Researcher: A phenylalanine sits on a strand in the middle of this site, with a second phenylalanine and an arginine on the neighbouring strand. The target is the chloroplast ATP synthase epsilon chain from Pentapetalae, and the binder is a 71-residue helical minibinder.

Target sequence: MTLNLCVLTHNRIVWDSEVKEIILSTNSGQIGVLPNHAPIATVVDIGILRIRLNDQWLTMALMGGFARIVNNEITIFGKDAEKGSDIDPQEAQQALEIAEANLRKAEGKRQTIEANLALRWARTRVKAINAIS

Starting binder: MTFAELVEIFLDILKALGGDPDDIDEAFRILREAASIDDPKERRRILIKQALKFLDRVARRQARRRARRRR

Predicted structure:
Amino acid sequence: MTLNLCVLTHNRIVWDSEVKEIILSTNSGQIGVLPNHAPIATVVDIGILRIRLNDQWLTMALMGGFARIVNNEITIFGKDAEKGSDIDPQEAQQALEIAEANLRKAEGKRQTIEANLALRWARTRVKAINAIS
Amino acid sequence: MTFAELVEIFLDILKALGGDPDDIDEAFRILREAASIDDPKERRRILIKQALKFLDRVARRQARRRARRRR
Repeated sequence: MTLNLCVLTHNRIVWDSEVKEIILSTNSGQIGVLPNHAPIATVVDIGILRIRLNDQWLTMALMGGFARIVNNEITIFGKDAEKGSDIDPQEAQQALEIAEANLRKAEGKRQTIEANLALRWARTRVKAINAIS
Repeated sequence: MTFAELVEIFLDILKALGGDPDDIDEAFRILREAASIDDPKERRRILIKQALKFLDRVARRQARRRARRRR
């Protein structure tokens, strides 16, 4: 039995195929989804989406969004999404260093909130490259 | 994935977030605007873009409401 996973952002389809299982980060914690999971619609947190094909796990960085699961169909509307395999390790590390510097330089509540979100995203992208280790 | 399926998903998420009657009115406005676009790729792009912005506002508002009830 399989699930049909579709991960969309406003400008592209990031994933559209059958999978065996996913592990998704929600605002209530991580959830594992197998075939015949009960219907749910939820907020998706910034974090790693783990996708199981047969015995292989793949990763995707999600910058938050929303998910609906019903009748073995999983649809994720992501604010941004990148497959771990598509992320350039050198660029991701540079982006992380920039995000860290920007947080150190941030002044005021708004800049600090924005810098923390950018840092969470940059860390998530780096983690998506390494999550299979 | 069809436009109709995307609409269904959008509305199911709104329902799960606890949208009020004003949110329903705004959702219809978003859907009508997207439905008026002839190009299927652009229609999908606009719907998803607008839905994400709107659902984020609803989610933040509902989180603030829950925090206030924790007195």

Modeller: Every structure here is predicted, and every verdict on binding is computed from those models rather than measured. The binder lays helices 1 and 3 across the target's F77, F66 and R68. Each candidate is compared with the incumbent, the best design so far.

Researcher: What does D12L+I48T+L55K do to the starting binder?

Modeller: It is predicted to be very damaging, leaving no reliable binding pose. Binder D12 in helix 1 forms a salt bridge with target R68, which leucine cannot do. In helix 3, I48 rests against target L8 and H10, and L55 against F66. Both become more polar, so any of these edits could be responsible.

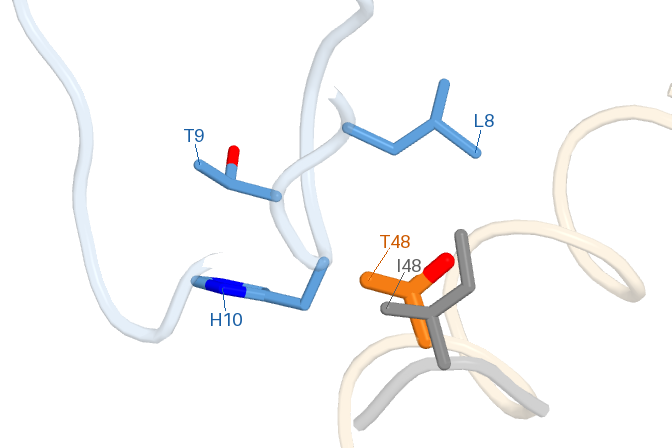
Binder I48T overlaid on the incumbent's pose near target L8, T9 and H10, with the old side chain gray, the new one orange and target residues blue. These views use one predicted model apiece and draw its polar contacts as dashes; the description keeps to bonds found in a majority of the models.

Researcher: And E8Y+L55W?

Modeller: The pair is expected to hurt badly, and the model cannot place the binder with confidence. Tyrosine gives up the salt bridge between binder E8, in helix 1, and target R68. Tryptophan keeps position 55 hydrophobic but may be too bulky beside target F66.

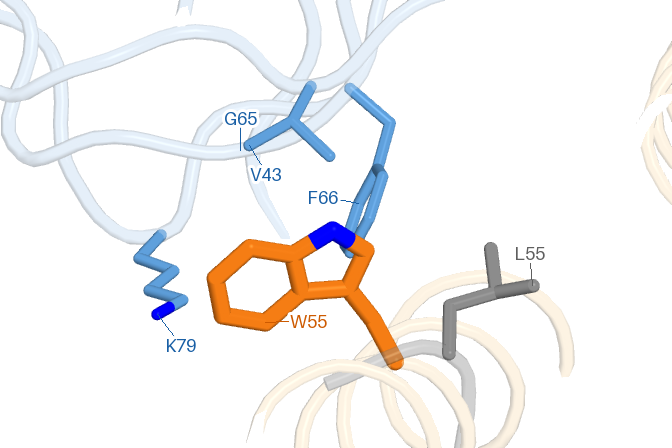
L55W overlaid on the incumbent's pose near target V43, G65, F66 and K79.

Researcher: How about R44E+L52F+L55M?

Modeller: Binding is predicted to diminish sharply, with no dependable pose. Binder R44 in helix 3 has no steady target contact at this stage, whereas L52 nestles among target F66, F77, G78 and K79. Phenylalanine there and methionine at 55 both remain greasy, so shape may matter, though the charge reversal at 44 could also contribute.

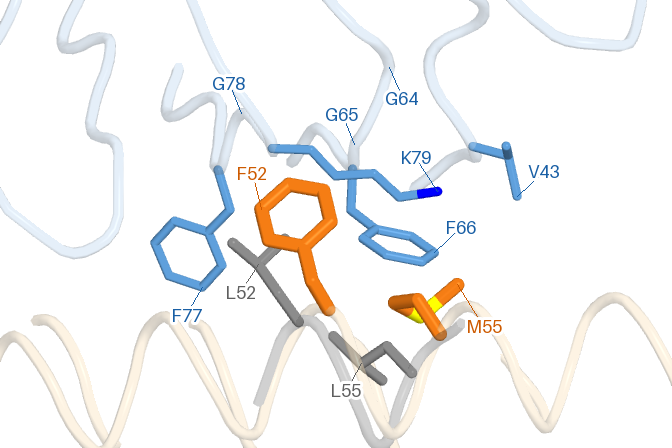
L52F and L55M overlaid on the incumbent's pose near target F66, F77, G78 and K79.

Researcher: What about E8Q+I48V?

Modeller: This is predicted to be beneficial, and it becomes the incumbent. Binder Q8 only grazes target R68, giving up the salt bridge, while V48 keeps H10 and loses L8. Binder R45 leaves H10, and A59 gains contact with F66. The smaller valine may let helix 3 settle differently, but these contacts do not clearly explain the gain.

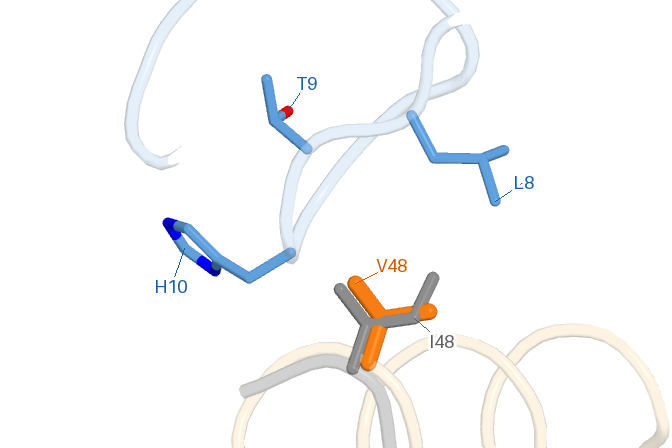
I48V beside target L8, T9 and H10.

Researcher: What comes of I9V+K41V+D56S?

Modeller: They are predicted to boost binding greatly, and all are carried forward. Binder V9 in helix 1 keeps isoleucine's contacts with target R68, T75 and F77. In helix 3, position 41 makes no steady contact either way, and S56 gives up the salt bridge to target K79, only brushing it and F66.

Elsewhere, binder R45 regains target H10 and hydrogen-bonds to the N11 backbone, V48 reaches T9, and binder R60 no longer sits near the like-charged K79. Smaller side chains may allow a closer fit, but no single edit can take the credit.

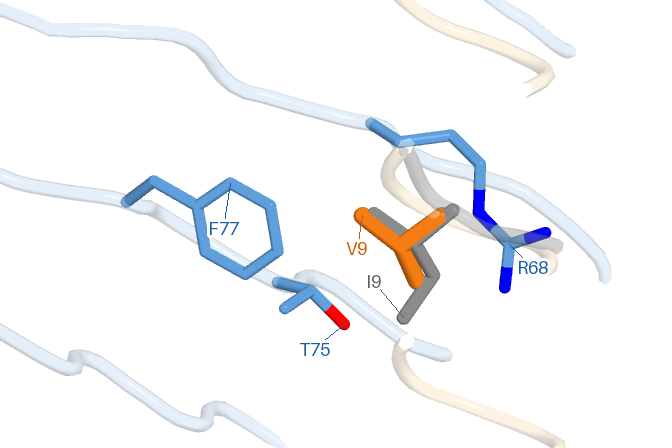
I9V beside target R68, T75 and F77.

Researcher: How does F10M+D12P fare?

Modeller: It is predicted to be strongly deleterious, and no trustworthy pose emerges. Binder F10 only skims target F77, so the proline is the likelier culprit: it removes the salt bridge to R68 and lacks the backbone hydrogen that helix 1 needs.

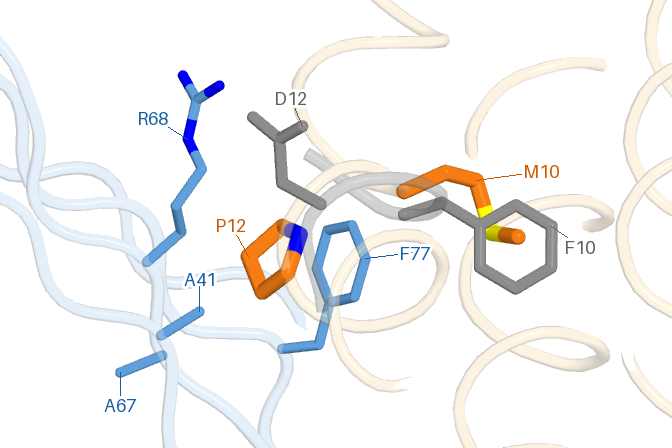
D12P and F10M overlaid on the incumbent's pose near target A41, A67, R68 and F77.

Researcher: And M1P+L11R?

Modeller: These are expected to help, and both join the incumbent. At the binder's N-terminal loop, M1 touches target T75, whereas P1 lies against C6. Position 11 in helix 1 has no steady contact before or after. Proline may firm up the terminus and arginine may suit an exposed spot, but the contacts say little about which matters.

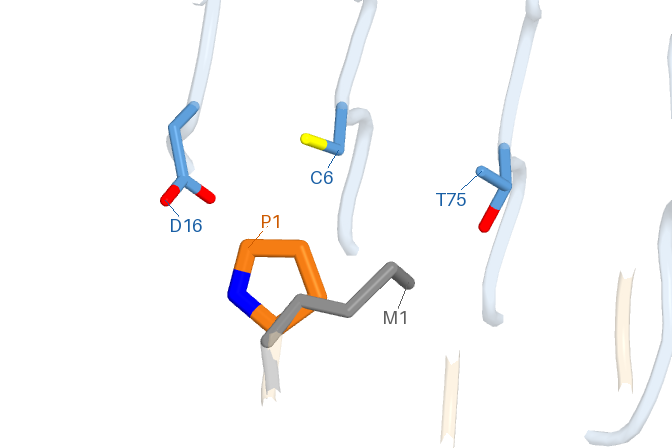
M1P near target C6, D16 and T75.

Researcher: What does E5T+L47F change?

Modeller: The predicted effect is neutral, so the incumbent stays. Neither binder position 5 in helix 1 nor 47 in helix 3 holds a steady target contact, with either side chain. Binder A51 loses touch with target F77 at no evident cost.

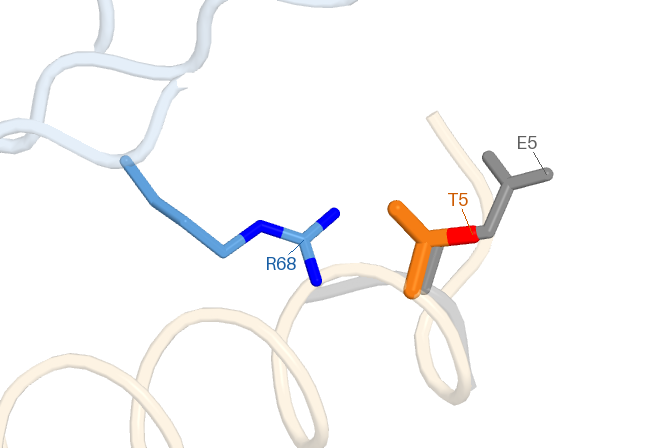
E5T near target R68.

Researcher: What about L6I+R45L?

Modeller: That is predicted to diminish binding. Binder L6 in helix 1 touches target L8 and F77, and isoleucine keeps only F77. L45 lies along target H10, N11 and R12 but loses arginine's hydrogen bond to the N11 backbone. Binder R44, which by now rests on target L8 and I13, loses both, and V48 leaves H10. The new greasy contact apparently cannot repay these losses.

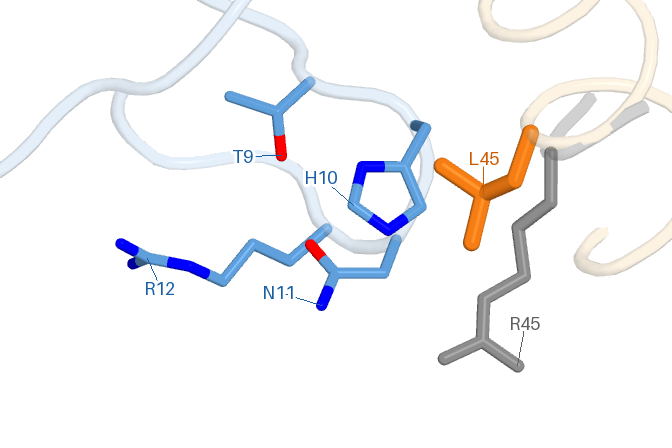
R45L beside target T9, H10, N11 and R12.

Researcher: How is L6F+V9Y+D12E judged?

Modeller: It is expected to hurt severely, with the binder's placement left uncertain. Binder L6 and V9 both meet target F77, and aromatic rings at these positions plausibly crowd it. Glutamate keeps the charge that D12 offers R68 but lengthens the reach, and its own effect is unknown.

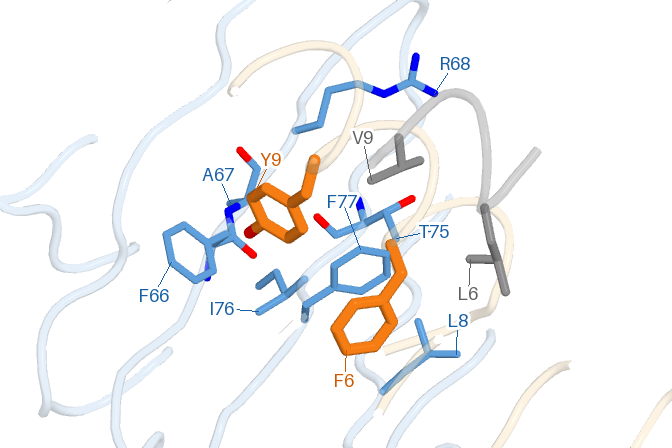
V9Y and L6F overlaid on the incumbent's pose near target L8, R68, T75 and F77.

Researcher: And D12Q+S56E?

Modeller: A large loss of binding is predicted. Binder Q12 still lies against target R68, but a neutral hydrogen bond replaces the salt bridge. E56 gains close contact and a salt bridge with K79, which S56 hardly reaches. The charge pair at R68 may be worth more than one at K79, or the longer glutamate may disturb helix 3's fit.

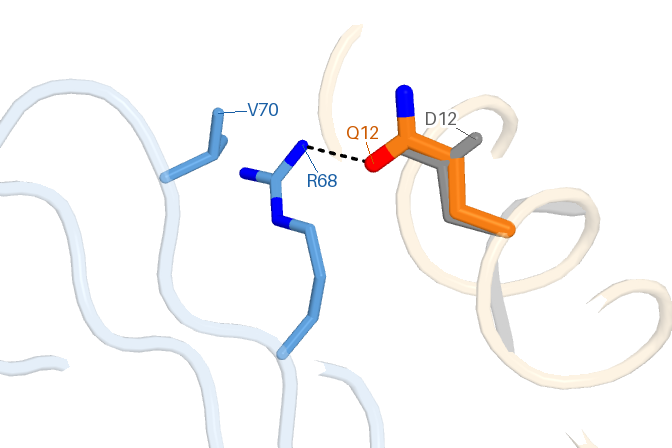
D12Q near target R68 and V70.

Researcher: What happens with L6T+V9N?

Modeller: The pair is predicted to be highly damaging, and the pose becomes unreliable. Binder L6 and V9 together cover target F77, with L8 and T75 alongside. Polar replacements would probably bury hydrogen-bonding groups against a surface offering them few partners.

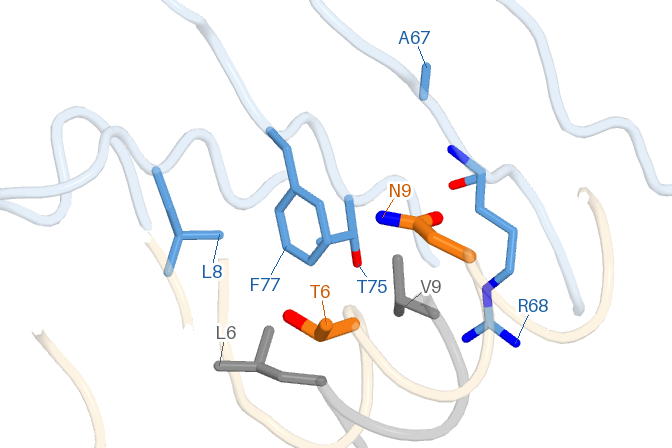
V9N and L6T overlaid on the incumbent's pose near target L8, R68, T75 and F77.

Researcher: How about V9W+R44M?

Modeller: Predicted binding diminishes steeply, with no convincing pose. Tryptophan is probably too large for the space binder V9 fills among target R68, T75 and F77. Methionine also replaces the arginine lying against target L8 and I13, so the blame may be shared.

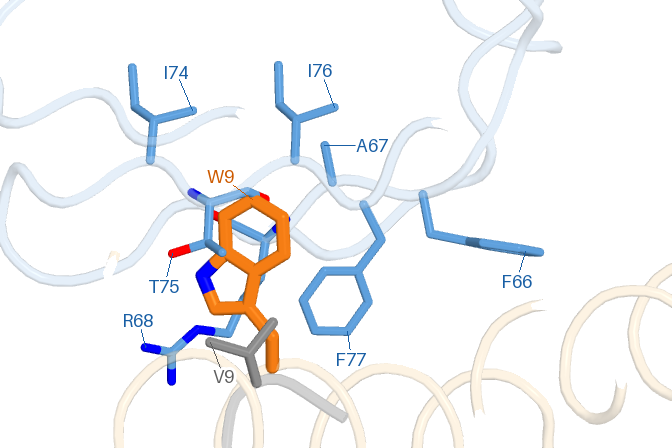
V9W overlaid on the incumbent's pose near target F66, R68, T75 and F77.

Researcher: What is the verdict on Q8E+F54L?

Modeller: It is predicted to be tolerated, without displacing the incumbent. Binder E8 only grazes target R68, as glutamine does, so the original salt bridge does not return. Position 54 in helix 3 stays clear of the target. Binder I13 gains R68 while A51 loses F77. Charge at position 8 seems to matter little in this pose.

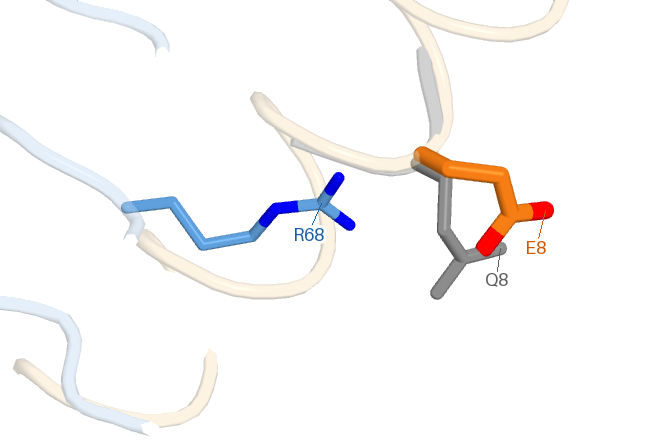
Q8E near target R68.

Researcher: And D12P+L52V?

Modeller: This is predicted to be very deleterious, and the model finds no firm placement. Proline again removes the salt bridge to target R68 and likely strains helix 1. Valine may fall short of binder L52's reach across F66, F77, G78 and K79, but the proline alone could account for the result.

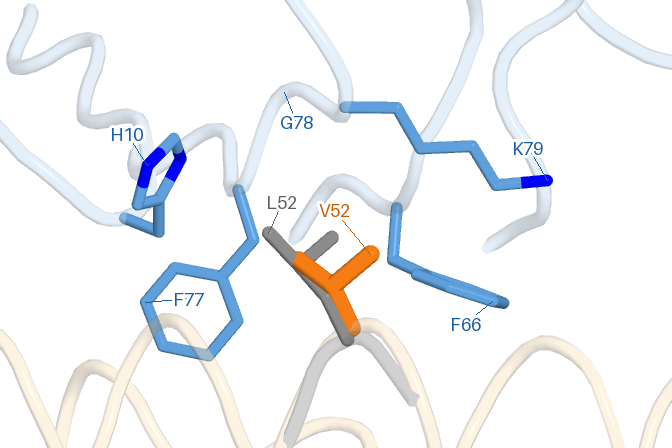
L52V overlaid on the incumbent's pose near target H10, F66, F77, G78 and K79.

Researcher: What does Q8E+V48M give?

Modeller: It is expected to hurt greatly, leaving the pose unresolved. Since Q8E appears harmless alongside F54L, suspicion falls on the methionine. Binder V48 fits against target T9, H10 and F77, where a longer side chain probably lacks room.

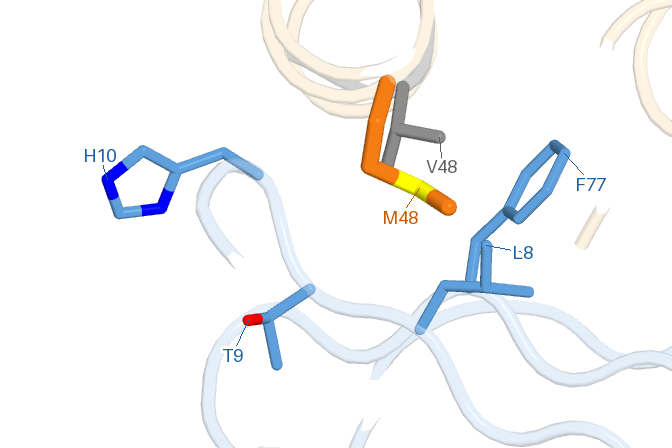
V48M overlaid on the incumbent's pose near target L8, T9, H10 and F77.

Researcher: What about L6Y+I13M+L52K?

Modeller: The combination is predicted to be severely damaging, with no credible pose. Binder L6, I13 and L52 all touch target F77, and I13, in helix 1, also meets F66 and A67. The edits add bulk and flexibility around that ring and put a positive charge beside target K79, any of which could spoil the fit.

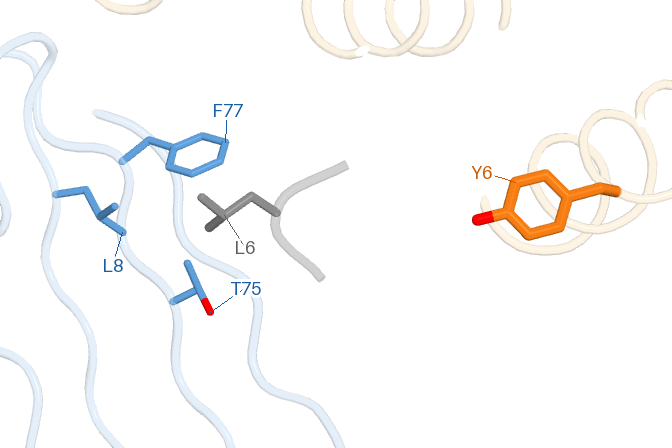
L6Y overlaid on the incumbent's pose near target L8, T75 and F77.

Researcher: How does L17M+R44Y+A59S compare?

Modeller: It is predicted to diminish binding substantially. Binder M17 in helix 1 and S59 in helix 3 both keep their contact with target F66. Y44 keeps target L8, loses I13 and hydrogen-bonds to the backbone of T9 and R12. However, binder A16 loses target A41, R45 loses its packing against N11, and V48 loses F77. The new hydrogen bonds may come at the cost of the wider fit.

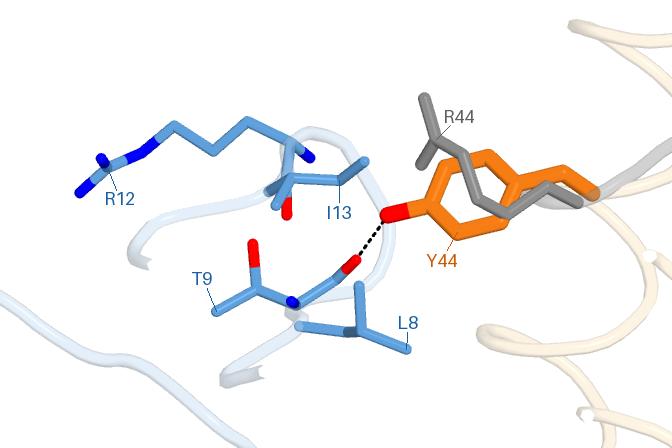
R44Y beside target L8, T9, R12 and I13.

Researcher: And V48H+L52R+L55W?

Modeller: These are predicted to be strongly deleterious, and the binder has no assured placement. Along helix 3, histidine enlarges the residue facing target T9, H10 and F77, arginine brings a like charge toward K79, and tryptophan adds bulk at F66. Each could plausibly disrupt the packing.

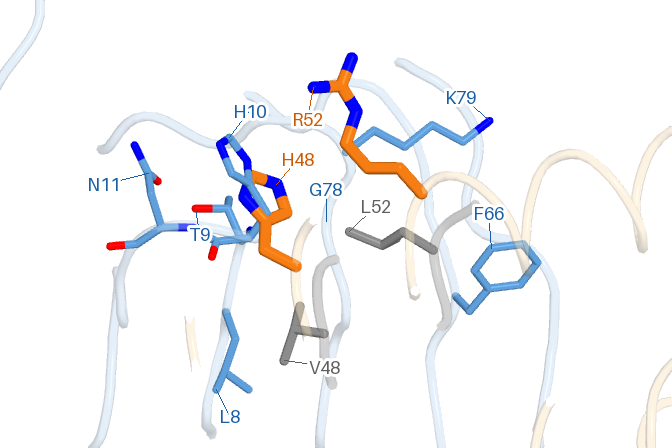
V48H and L52R overlaid on the incumbent's pose near target T9, H10, F66 and K79.

Researcher: Which design comes out best overall?

Modeller: The one carrying M1P+E8Q+I9V+L11R+K41V+I48V+D56S. It is predicted to bind far better than the start, with a confidently modelled interface.

Final binder: PTFAELVQVFRDILKALGGDPDDIDEAFRILREAASIDDPVERRRILVKQALKFLSRVARRQARRRARRRR

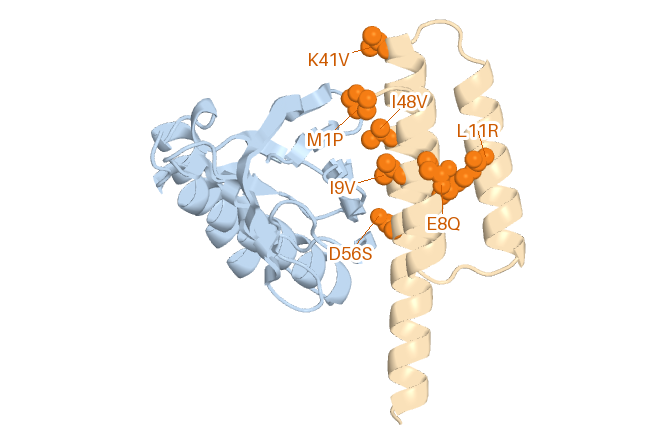
The whole final complex, with the target pale blue, the binder pale orange and side chains that differ from the start as orange spheres.

Researcher: So what does this target want from a binder?

Modeller: The predictions favor compact aliphatic side chains over the target's F77 and F66. Binder L6, V9, I13, V48, A51 and L52 surround F77, while I13, L17, L52, L55 and A59 cover F66. Valine at 9 and 48 features in the improved designs, and every candidate replacing leucine at 6, 52 or 55 falls behind.

Around that core, they favor aspartate at 12 paired with target R68, arginine at 45 bonded to the N11 backbone, and arginine at 44 against target L8 and I13. A small serine serves at 56, and salt bridges from 8 or 56 appear dispensable. Positions 5, 47 and 54 tolerate the changes tried.

The things to avoid are new aromatic bulk, long side chains at 48, polar or charged groups in the hydrophobic core, and proline within helix 1. Because the edits come in groups, the predictions support these patterns more firmly than any single substitution.